Binding a Nonpolar Surface on a DUF4258 Protein

How can a small protein cover an oily surface without stranding the polar groups around it? The site on this target, a DUF4258 domain-containing protein from Mobiluncus mulieris, mixes aromatic and aliphatic side chains with charged residues and exposed backbone. A binder has to fit the nonpolar parts while making up for the water it displaces from the polar ones. Every effect on binding described here, like every structure, is computed rather than measured.

Target sequence: MPKATLSDILDKMDAGEFEIRDSAYKHGINESDIRHALRNPLAARWGNHDMYLLIGAASDGSVLEIGFGTTGAIVHAMKARAKYWP

Starting minibinder, 91 residues: GKVIIKRTKLRAFLNILSIMFRGFPVLQEYINKIKAQARANKAGSKEVEISAKSLRELLEVVRELEKDASPKKKALLKAFERDILEILKNQ

Backbone model:
């Protein structure tokens, strides 16, 4: 395994490389907060409807759930429901 | 051995990993190996059969990544580790 530290690679991950579908905006979470949550993950898990959920922090400290669909696009974003809190 | 998993769950998982680790070619090789196995299944099948050995190889890479990860990234990697282990239970 290359010695380039994984921490360096993970820190360079650009959350902006995920496509955000129109459906992700239905609960009023703006793109800036979605991408902030992707950079500040707290937990992840399988969700309903074949979504993979990332639980992350928005810039104001609120906790968001971000759902990825089967293509890897972001299809869901809202304030995290209590059952998904870490 | 072989494991069986819902095609859409595997696709979502692997696509997220591939995008998040775009700059890490070694990990992409393991991800692409599993994608190819899924594609070798009957087109349109609801479930796919993939190699347990290939999943264990991916698991090893994830575990190595955890050793050097920041606390934020470590939590995400542990979730990926848990998900791979869950898939492997279905051998």
């Amino acid at each position: 395994m290359p010695k380039a530290t994984l921490s360096d690679i993970l820190d360079k991950m650009d959350a902006g490389e995920f496509e955000i579908r129109d459906s992700a905006y239905k609960h009023g979470i703006n793109e800036s907060d979605i991408r902030h949550a992707l950079r500040n993950p707290l937990a992840a898990r399988w969700g309903n409807h074949d979504m993979y959920l990332l639980i992350g922090a928005a810039s104001d400290g609120s906790v968001l759930e971000i759902g990825f669909g089967t293509t890897g696009a972001i299809v869901h974003a809202m304030k995290a429901r209590a059952k998904y809190w870490p | 051995g072989k494991v069986i998993i819902k095609r859409t769950k595997l696709r979502a998982f692997l696509n997220i990993l591939s995008i998040m680790f775009r700059g890490f070619p070694v990990l992409q090789e393991y991800i692409n190996k599993i994608k190819a196995q899924a594609r070798a299944n009957k087109a349109g099948s609801k479930e796919v059969e993939i190699s347990a050995k290939s999943l264990r190889e991916l698991l090893e890479v994830v575990r190595e990544l955890e050793k050097d990860a920041s606390p934020k990234k470590k939590a995400l990697l542990k979730a990926f580790e848990r998900d791979i282990l869950e898939i492997l239970k279905n051998q």

The binder meets the target mainly through its helices 1 and 4. Each step makes a substitution in the parent, meaning the best design so far, and is compared with that parent. A substitution is carried forward only when its variant becomes the new parent.

Step 1. What does F80W do in helix 4?

Result: Predicted affinity is essentially unchanged, and the parent keeps F80. The phenylalanine rests against target Y52. Tryptophan preserves that packing and adds a hydrogen bond to the same tyrosine, while binder F21 loses contact with target M13. The gain and loss may offset each other, or the new bond may be worth little more than the bonds to water it replaces.

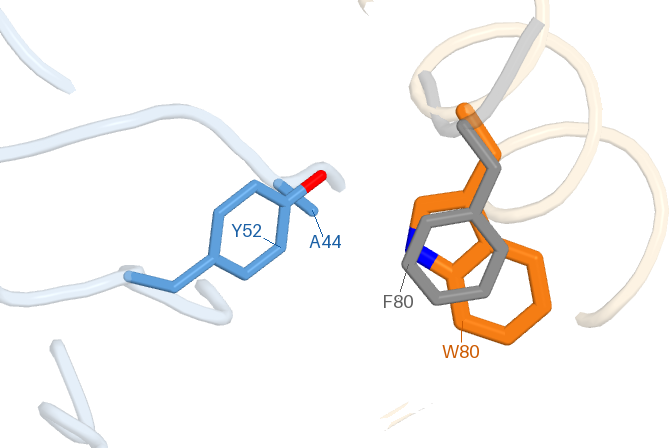
F80W beside target A44 and Y52, with the old side chain gray, the new one orange and target residues blue. The close-ups each come from a single predicted structure, whose polar contacts are dashed; the text follows the consensus of the predictions, so the two can differ.

Step 2. How does M20E, in helix 1, affect the design?

Result: The variant is a poorer predicted binder. Binder M20 lies against target M13 and F18, whereas the glutamate variant cannot be placed with confidence. A likely reason is that these nonpolar neighbors offer a carboxylate nothing in exchange for shedding its water.

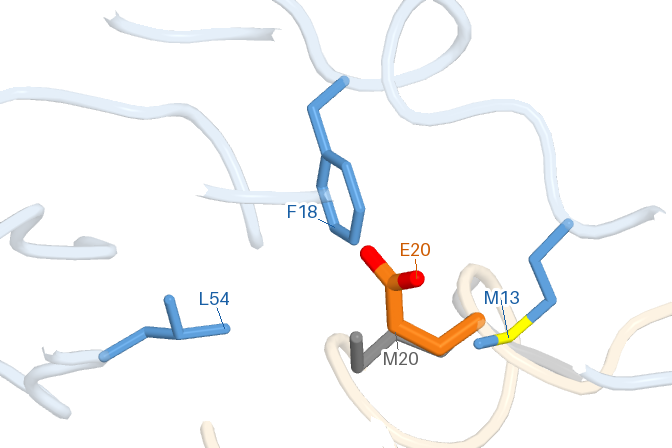
M20E laid onto the parent's pose, with target M13, F18 and L54.

Step 3. What happens when R11L trades a charge in helix 1 for a hydrocarbon?

Result: Predicted affinity is higher, and this variant becomes the parent. Arginine packs against target T70 and leucine only grazes it, so direct contacts do not explain the gain. Leucine favors helices and may help the binder hold its shape, or a nonpolar side chain may simply suit this edge of the interface.

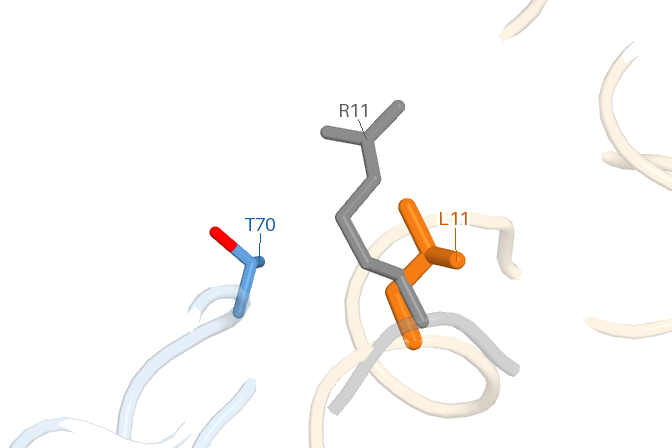
R11L next to target T70.

Step 4. What is the effect of L76N in helix 4?

Result: Predicted binding is much weaker. Binder L76 sits against target P41, and with asparagine there the model finds no reliable arrangement. The side chains are broadly alike in shape, which suggests that the trouble lies in putting a polar amide against a nonpolar surface. Asparagine's low preference for helices may add to the cost.

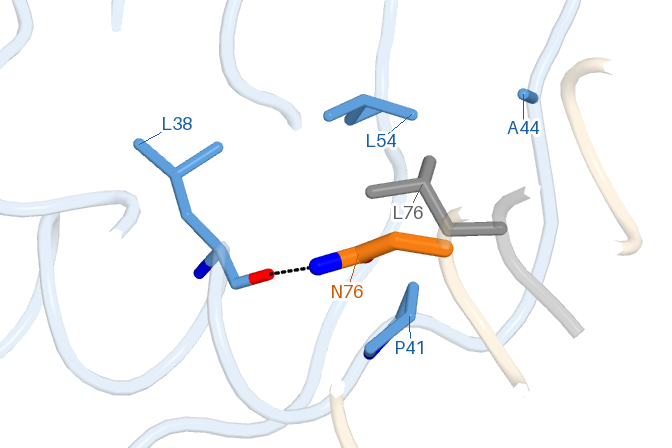
L76N among target L38, P41, A44 and L54.

Step 5. How does L11Q compare with the parent?

Result: The substitution is computed to be unfavorable, so L11 stays. Both side chains only brush target T70. Elsewhere, binder L65 gains contact with target L10, and binder D68 forms a backbone hydrogen bond to target S7. These additions do not account for the decline, which fits a preference for a nonpolar residue at position 11.

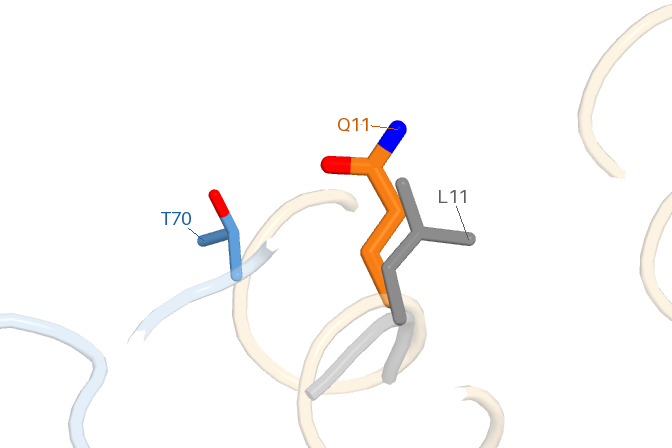
L11Q shown with target T70.

Step 6. What follows from F24M, in the loop after helix 1?

Result: Predicted affinity is lower. Binder F24 touches target M1 and I9, but methionine retains only I9, and nearby binder F21 loses its contact with target M13. The broad, rigid ring may seat this loop better than a flexible chain can.

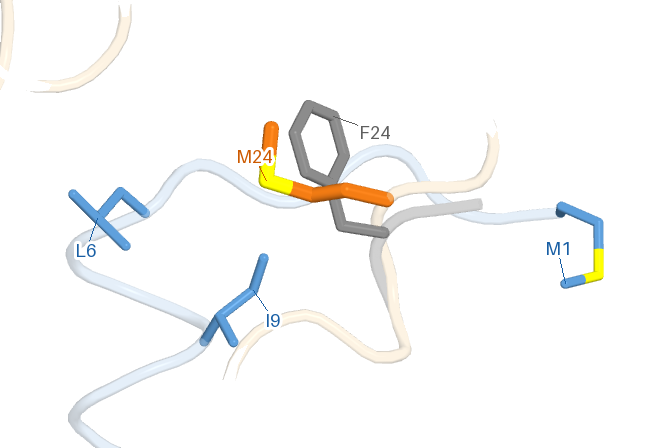
F24M near target M1, L6 and I9.

Step 7. How does the design respond to I19W in helix 1?

Result: By the model, it is far less likely to bind. Binder I19 nestles against target E17, F18 and G72, while the tryptophan variant has no dependable placement. Glycine lacks a side chain, so this position lies close to the target's backbone, where there may be too little room for an indole.

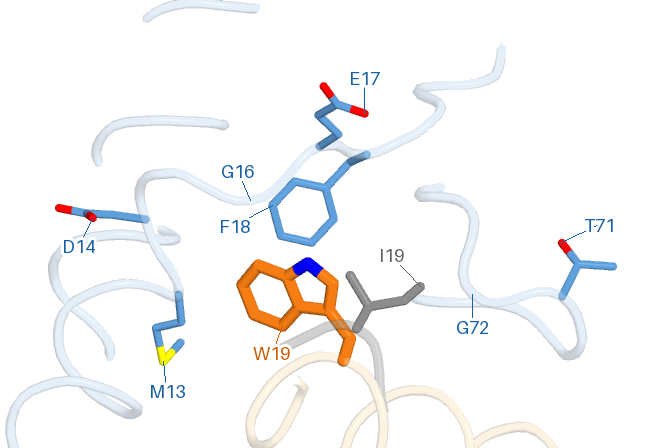
I19W with nearby target residues, including E17, F18, T71 and G72.

Step 8. What does the short amide of L11N do?

Result: Predicted binding is weaker. Asparagine, like leucine, makes only glancing contact with target T70, so the interface offers no clear explanation. Leucine now ranks above arginine, glutamine and asparagine here. Since arginine and glutamine are also comfortable in helices, nonpolar character seems a better common explanation than helix preference alone.

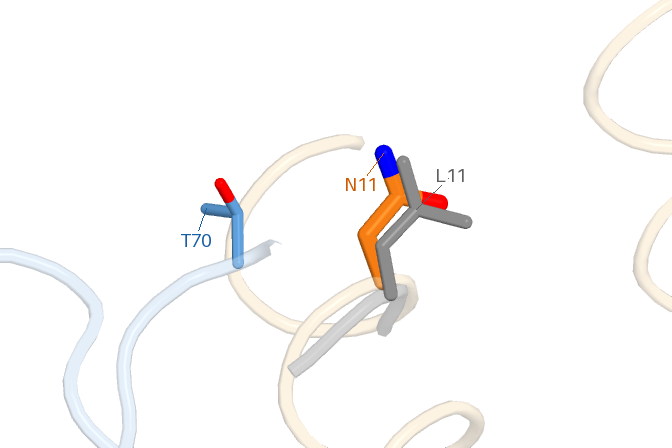
L11N alongside target T70.

Step 9. What comes of K6Y in the binder's first strand?

Result: This is a poorer predicted binder than the parent. The salt bridge from binder K6 to target D50 gives way to tyrosine packing against target H49. Binder T8 and K9 gain hydrogen bonds to the H49 backbone, while binder F24 loses touch with target I9. The new interactions apparently do not repay the loss of the charge pair and loop contact.

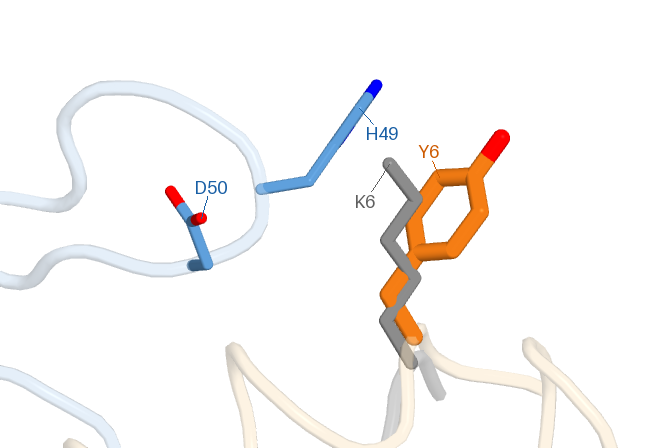
K6Y beside target H49 and D50.

Step 10. How does I19H fare?

Result: Predicted affinity is much lower. Isoleucine's fit against target E17, F18 and G72 is replaced by no arrangement the model can settle on. Histidine is considerably smaller than tryptophan, so bulk may be only part of the matter: a flat ring with polar atoms seems ill suited to this spot.

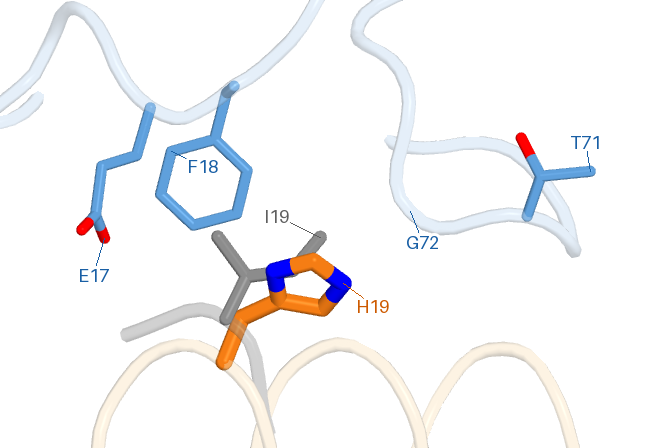
I19H with target E17, F18, T71 and G72.

Step 11. What happens when N15T exchanges one small polar residue for another in helix 1?

Result: The change is computed to be strongly unfavorable. Binder N15 hydrogen-bonds to the backbone of target T70 and leans on T71, whereas the variant's placement is uncertain. Threonine carries its polar group closer to the main chain and probably cannot reach the same partner. Hydrogen bonds depend on distance and direction, so polar residues are not interchangeable.

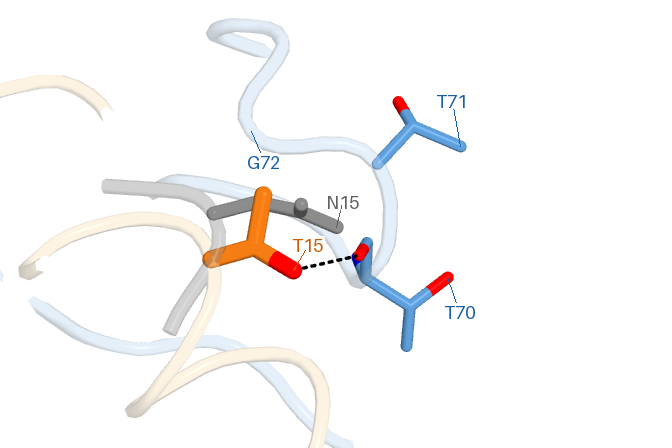
N15T near target T70, T71 and G72.

Step 12. What does K9I change in helix 1?

Result: Predicted binding is weaker. The binder's lysine lies along target W46. Isoleucine keeps that contact and also touches target D50, while binder D68 comes against target S7. The added packing does not explain the outcome, though removing a positive charge near the acidic D50 could.

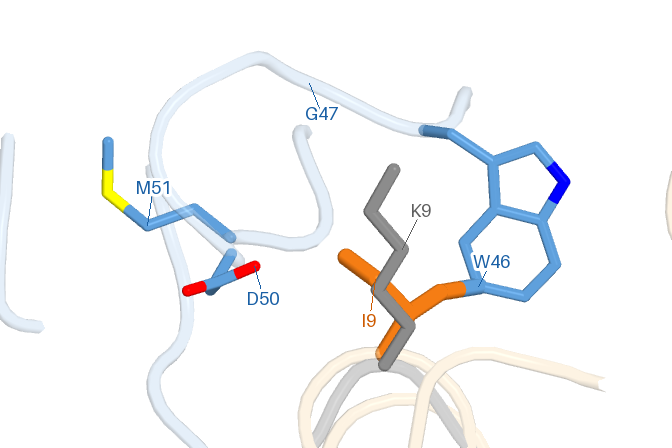
K9I with target W46, G47, D50 and M51.

Step 13. How does the aromatic ring of M20F compare with methionine?

Result: The variant is less likely to bind, by the model. Methionine contacts target M13 and F18, while phenylalanine keeps F18 and trades M13 for target L10 and L54. Binder F21 and K73 also lose M13, and binder F24 loses target I9. Taken with M20E, this suggests that position 20 needs a side chain both nonpolar and pliable enough to leave its neighbors in place.

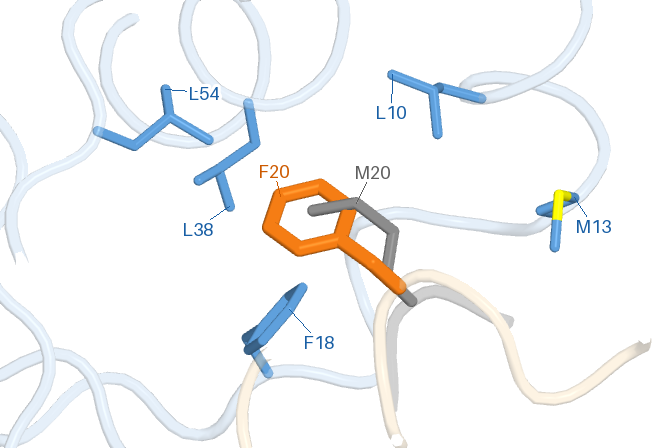
M20F among target L10, M13, F18, L38 and L54.

Step 14. What is the consequence of F80S?

Result: The design becomes a far poorer predicted binder. Serine removes the ring that meets target Y52, and no trustworthy bound structure emerges. Because tryptophan is tolerated here, the position probably needs a large nonpolar face, which either aromatic residue can supply.

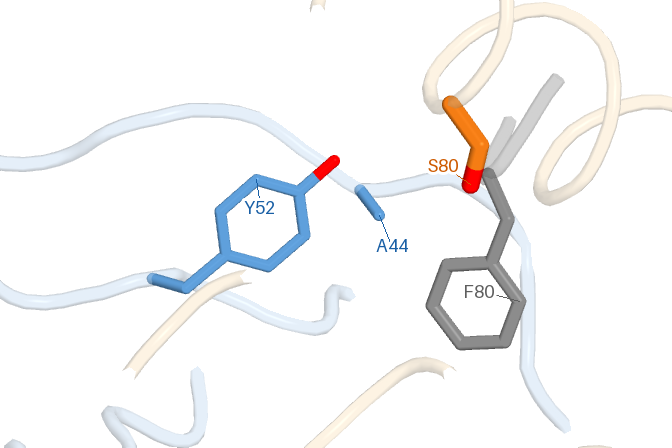
F80S beside target A44 and Y52.

Step 15. What does I19Y do?

Result: Predicted binding is far weaker, and I19 stays. Isoleucine packs against target E17, F18 and G72, but the tyrosine variant cannot be positioned reliably. Tryptophan, histidine and tyrosine all carry a large penalty, pointing to a space suited to a compact aliphatic group. Each has both a ring and polar atoms, so shape and polarity cannot be separated as causes.

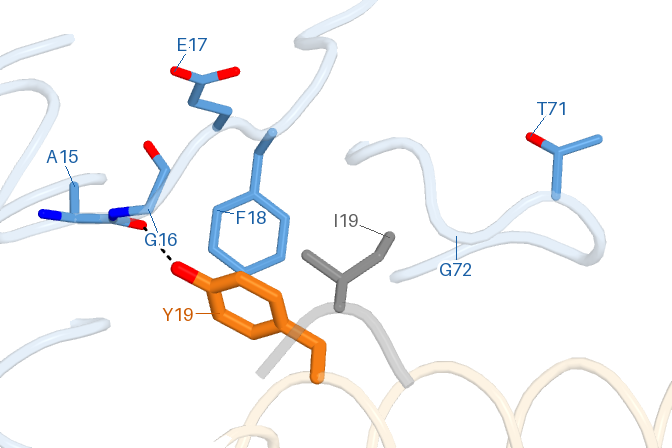
I19Y with surrounding target residues, including E17, F18, T71 and G72.

Step 16. How does A69L, in the loop before helix 4, affect the design?

Result: Predicted affinity is lower. Alanine scarcely reaches target L10, whereas leucine packs against it, and binder K73 gains a hydrogen bond to the L10 backbone. These contacts leave the decline unexplained. One possibility is that the larger residue strains the binder's loop.

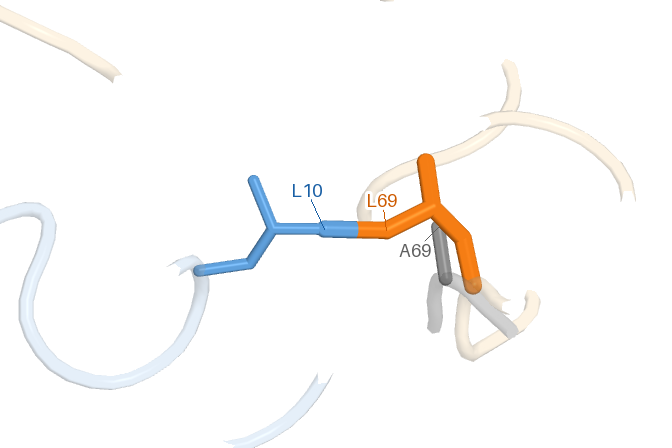
A69L next to target L10.

Step 17. How does A75I, within helix 4, affect the design?

Result: The variant is a better predicted binder and becomes the parent, now carrying R11L/A75I. Alanine hardly touches target L42, while isoleucine extends far enough to pack against it, plausibly burying more nonpolar surface. Binder K73 also gains a hydrogen bond to the backbone of target L10. That bond appears with the unfavorable A69L too, so the L42 contact is the likelier source of the gain.

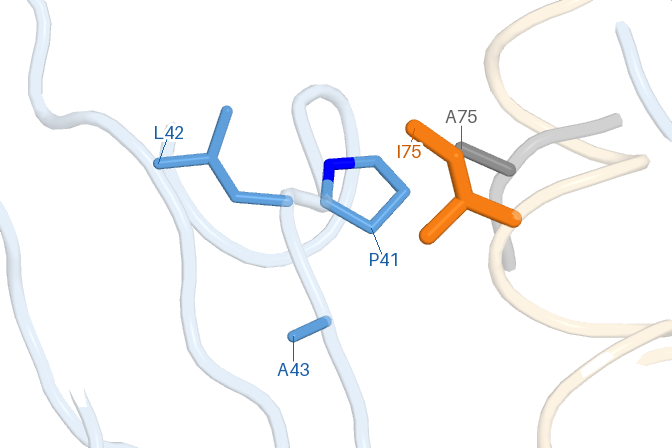
A75I with target P41, L42 and A43.

Step 18. What happens when K72S shortens a side chain in helix 4?

Result: The substitution is computed to be unfavorable, and K72 is retained. Lysine hydrogen-bonds to target N40 and lies across N40 and P41. Serine keeps the P41 contact and bonds to the backbone of target R39, but gives up N40. Lysine's length probably matters because it supplies a hydrocarbon stem for packing as well as a polar tip.

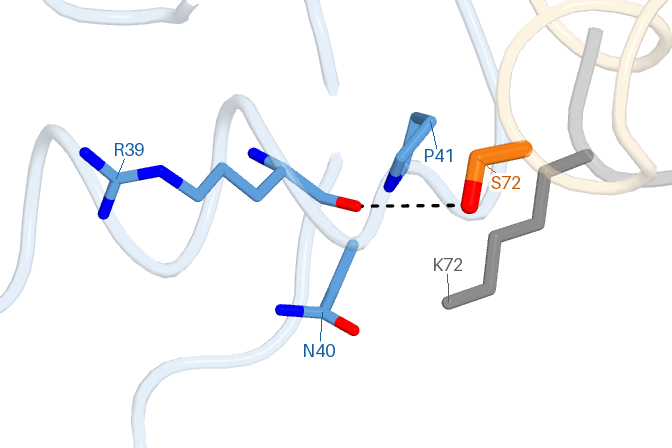
K72S near target R39, N40 and P41.

Step 19. What is the effect of I16F in helix 1?

Result: Predicted affinity is much higher, and the variant becomes the parent. Isoleucine contacts target Y52 and F68, and phenylalanine keeps both while reaching target F18 and L54. The ring appears to fill a largely aromatic hollow that isoleucine only partly occupies. Other contacts shift too: binder K9 gains a backbone hydrogen bond to target W46 and touches D50, and binder K72 bonds to the backbone of target R39. Meanwhile, binder K73 loses its bond to target L10, and binder L76 parts from target L54.

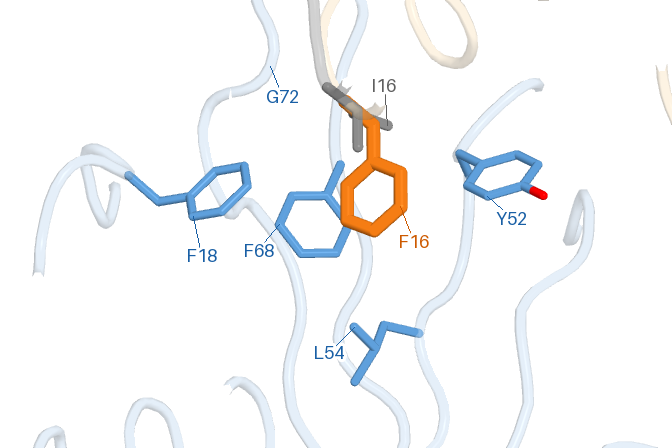
I16F among target F18, Y52, L54, F68 and G72.

The best design overall carries R11L/I16F/A75I. Its predicted binding is far stronger than that of the starting design, and its interface is modelled with confidence.

Final sequence: GKVIIKRTKLLAFLNFLSIMFRGFPVLQEYINKIKAQARANKAGSKEVEISAKSLRELLEVVRELEKDASPKKKILLKAFERDILEILKNQ

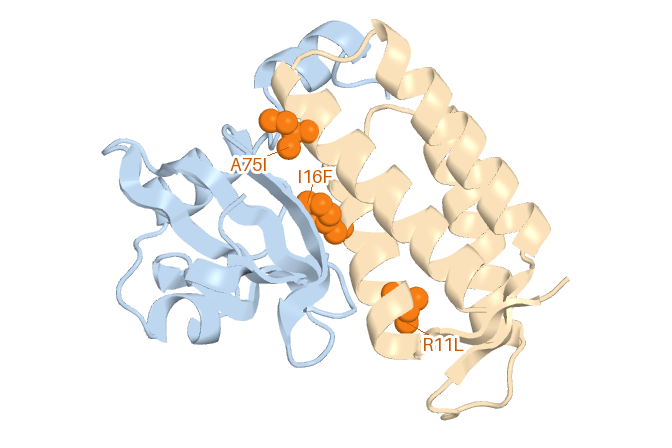
The whole final complex, with the target pale blue, the binder pale orange and the side chains that differ from the start as orange spheres.

The predictions favor a closely fitted nonpolar center carried by binder helices 1 and 4. On helix 1, that means phenylalanine at 16 against target F18, Y52, L54 and F68, a compact isoleucine at 19, and a flexible methionine at 20. On helix 4, it means isoleucine at 75 against target L42, leucine at 76 against target P41, and a large aromatic residue at 80 against target Y52. Toward the edges, leucine is preferred at binder position 11 and phenylalanine at 24.

Around that center, the predictions favor polar side chains with suitable reach: binder K6 for target D50, binder N15 for the backbone of target T70, and binder K9 and K72 along target W46 and N40, respectively. They argue against polar replacements at binder positions 11 and 76, a small polar residue at 80, aromatic rings at 19 and 20, a negative charge at 20, and leucine's extra bulk at 69. Added contacts alone are a poor guide, since a larger side chain seems to help only where the target has room and matching chemistry for it.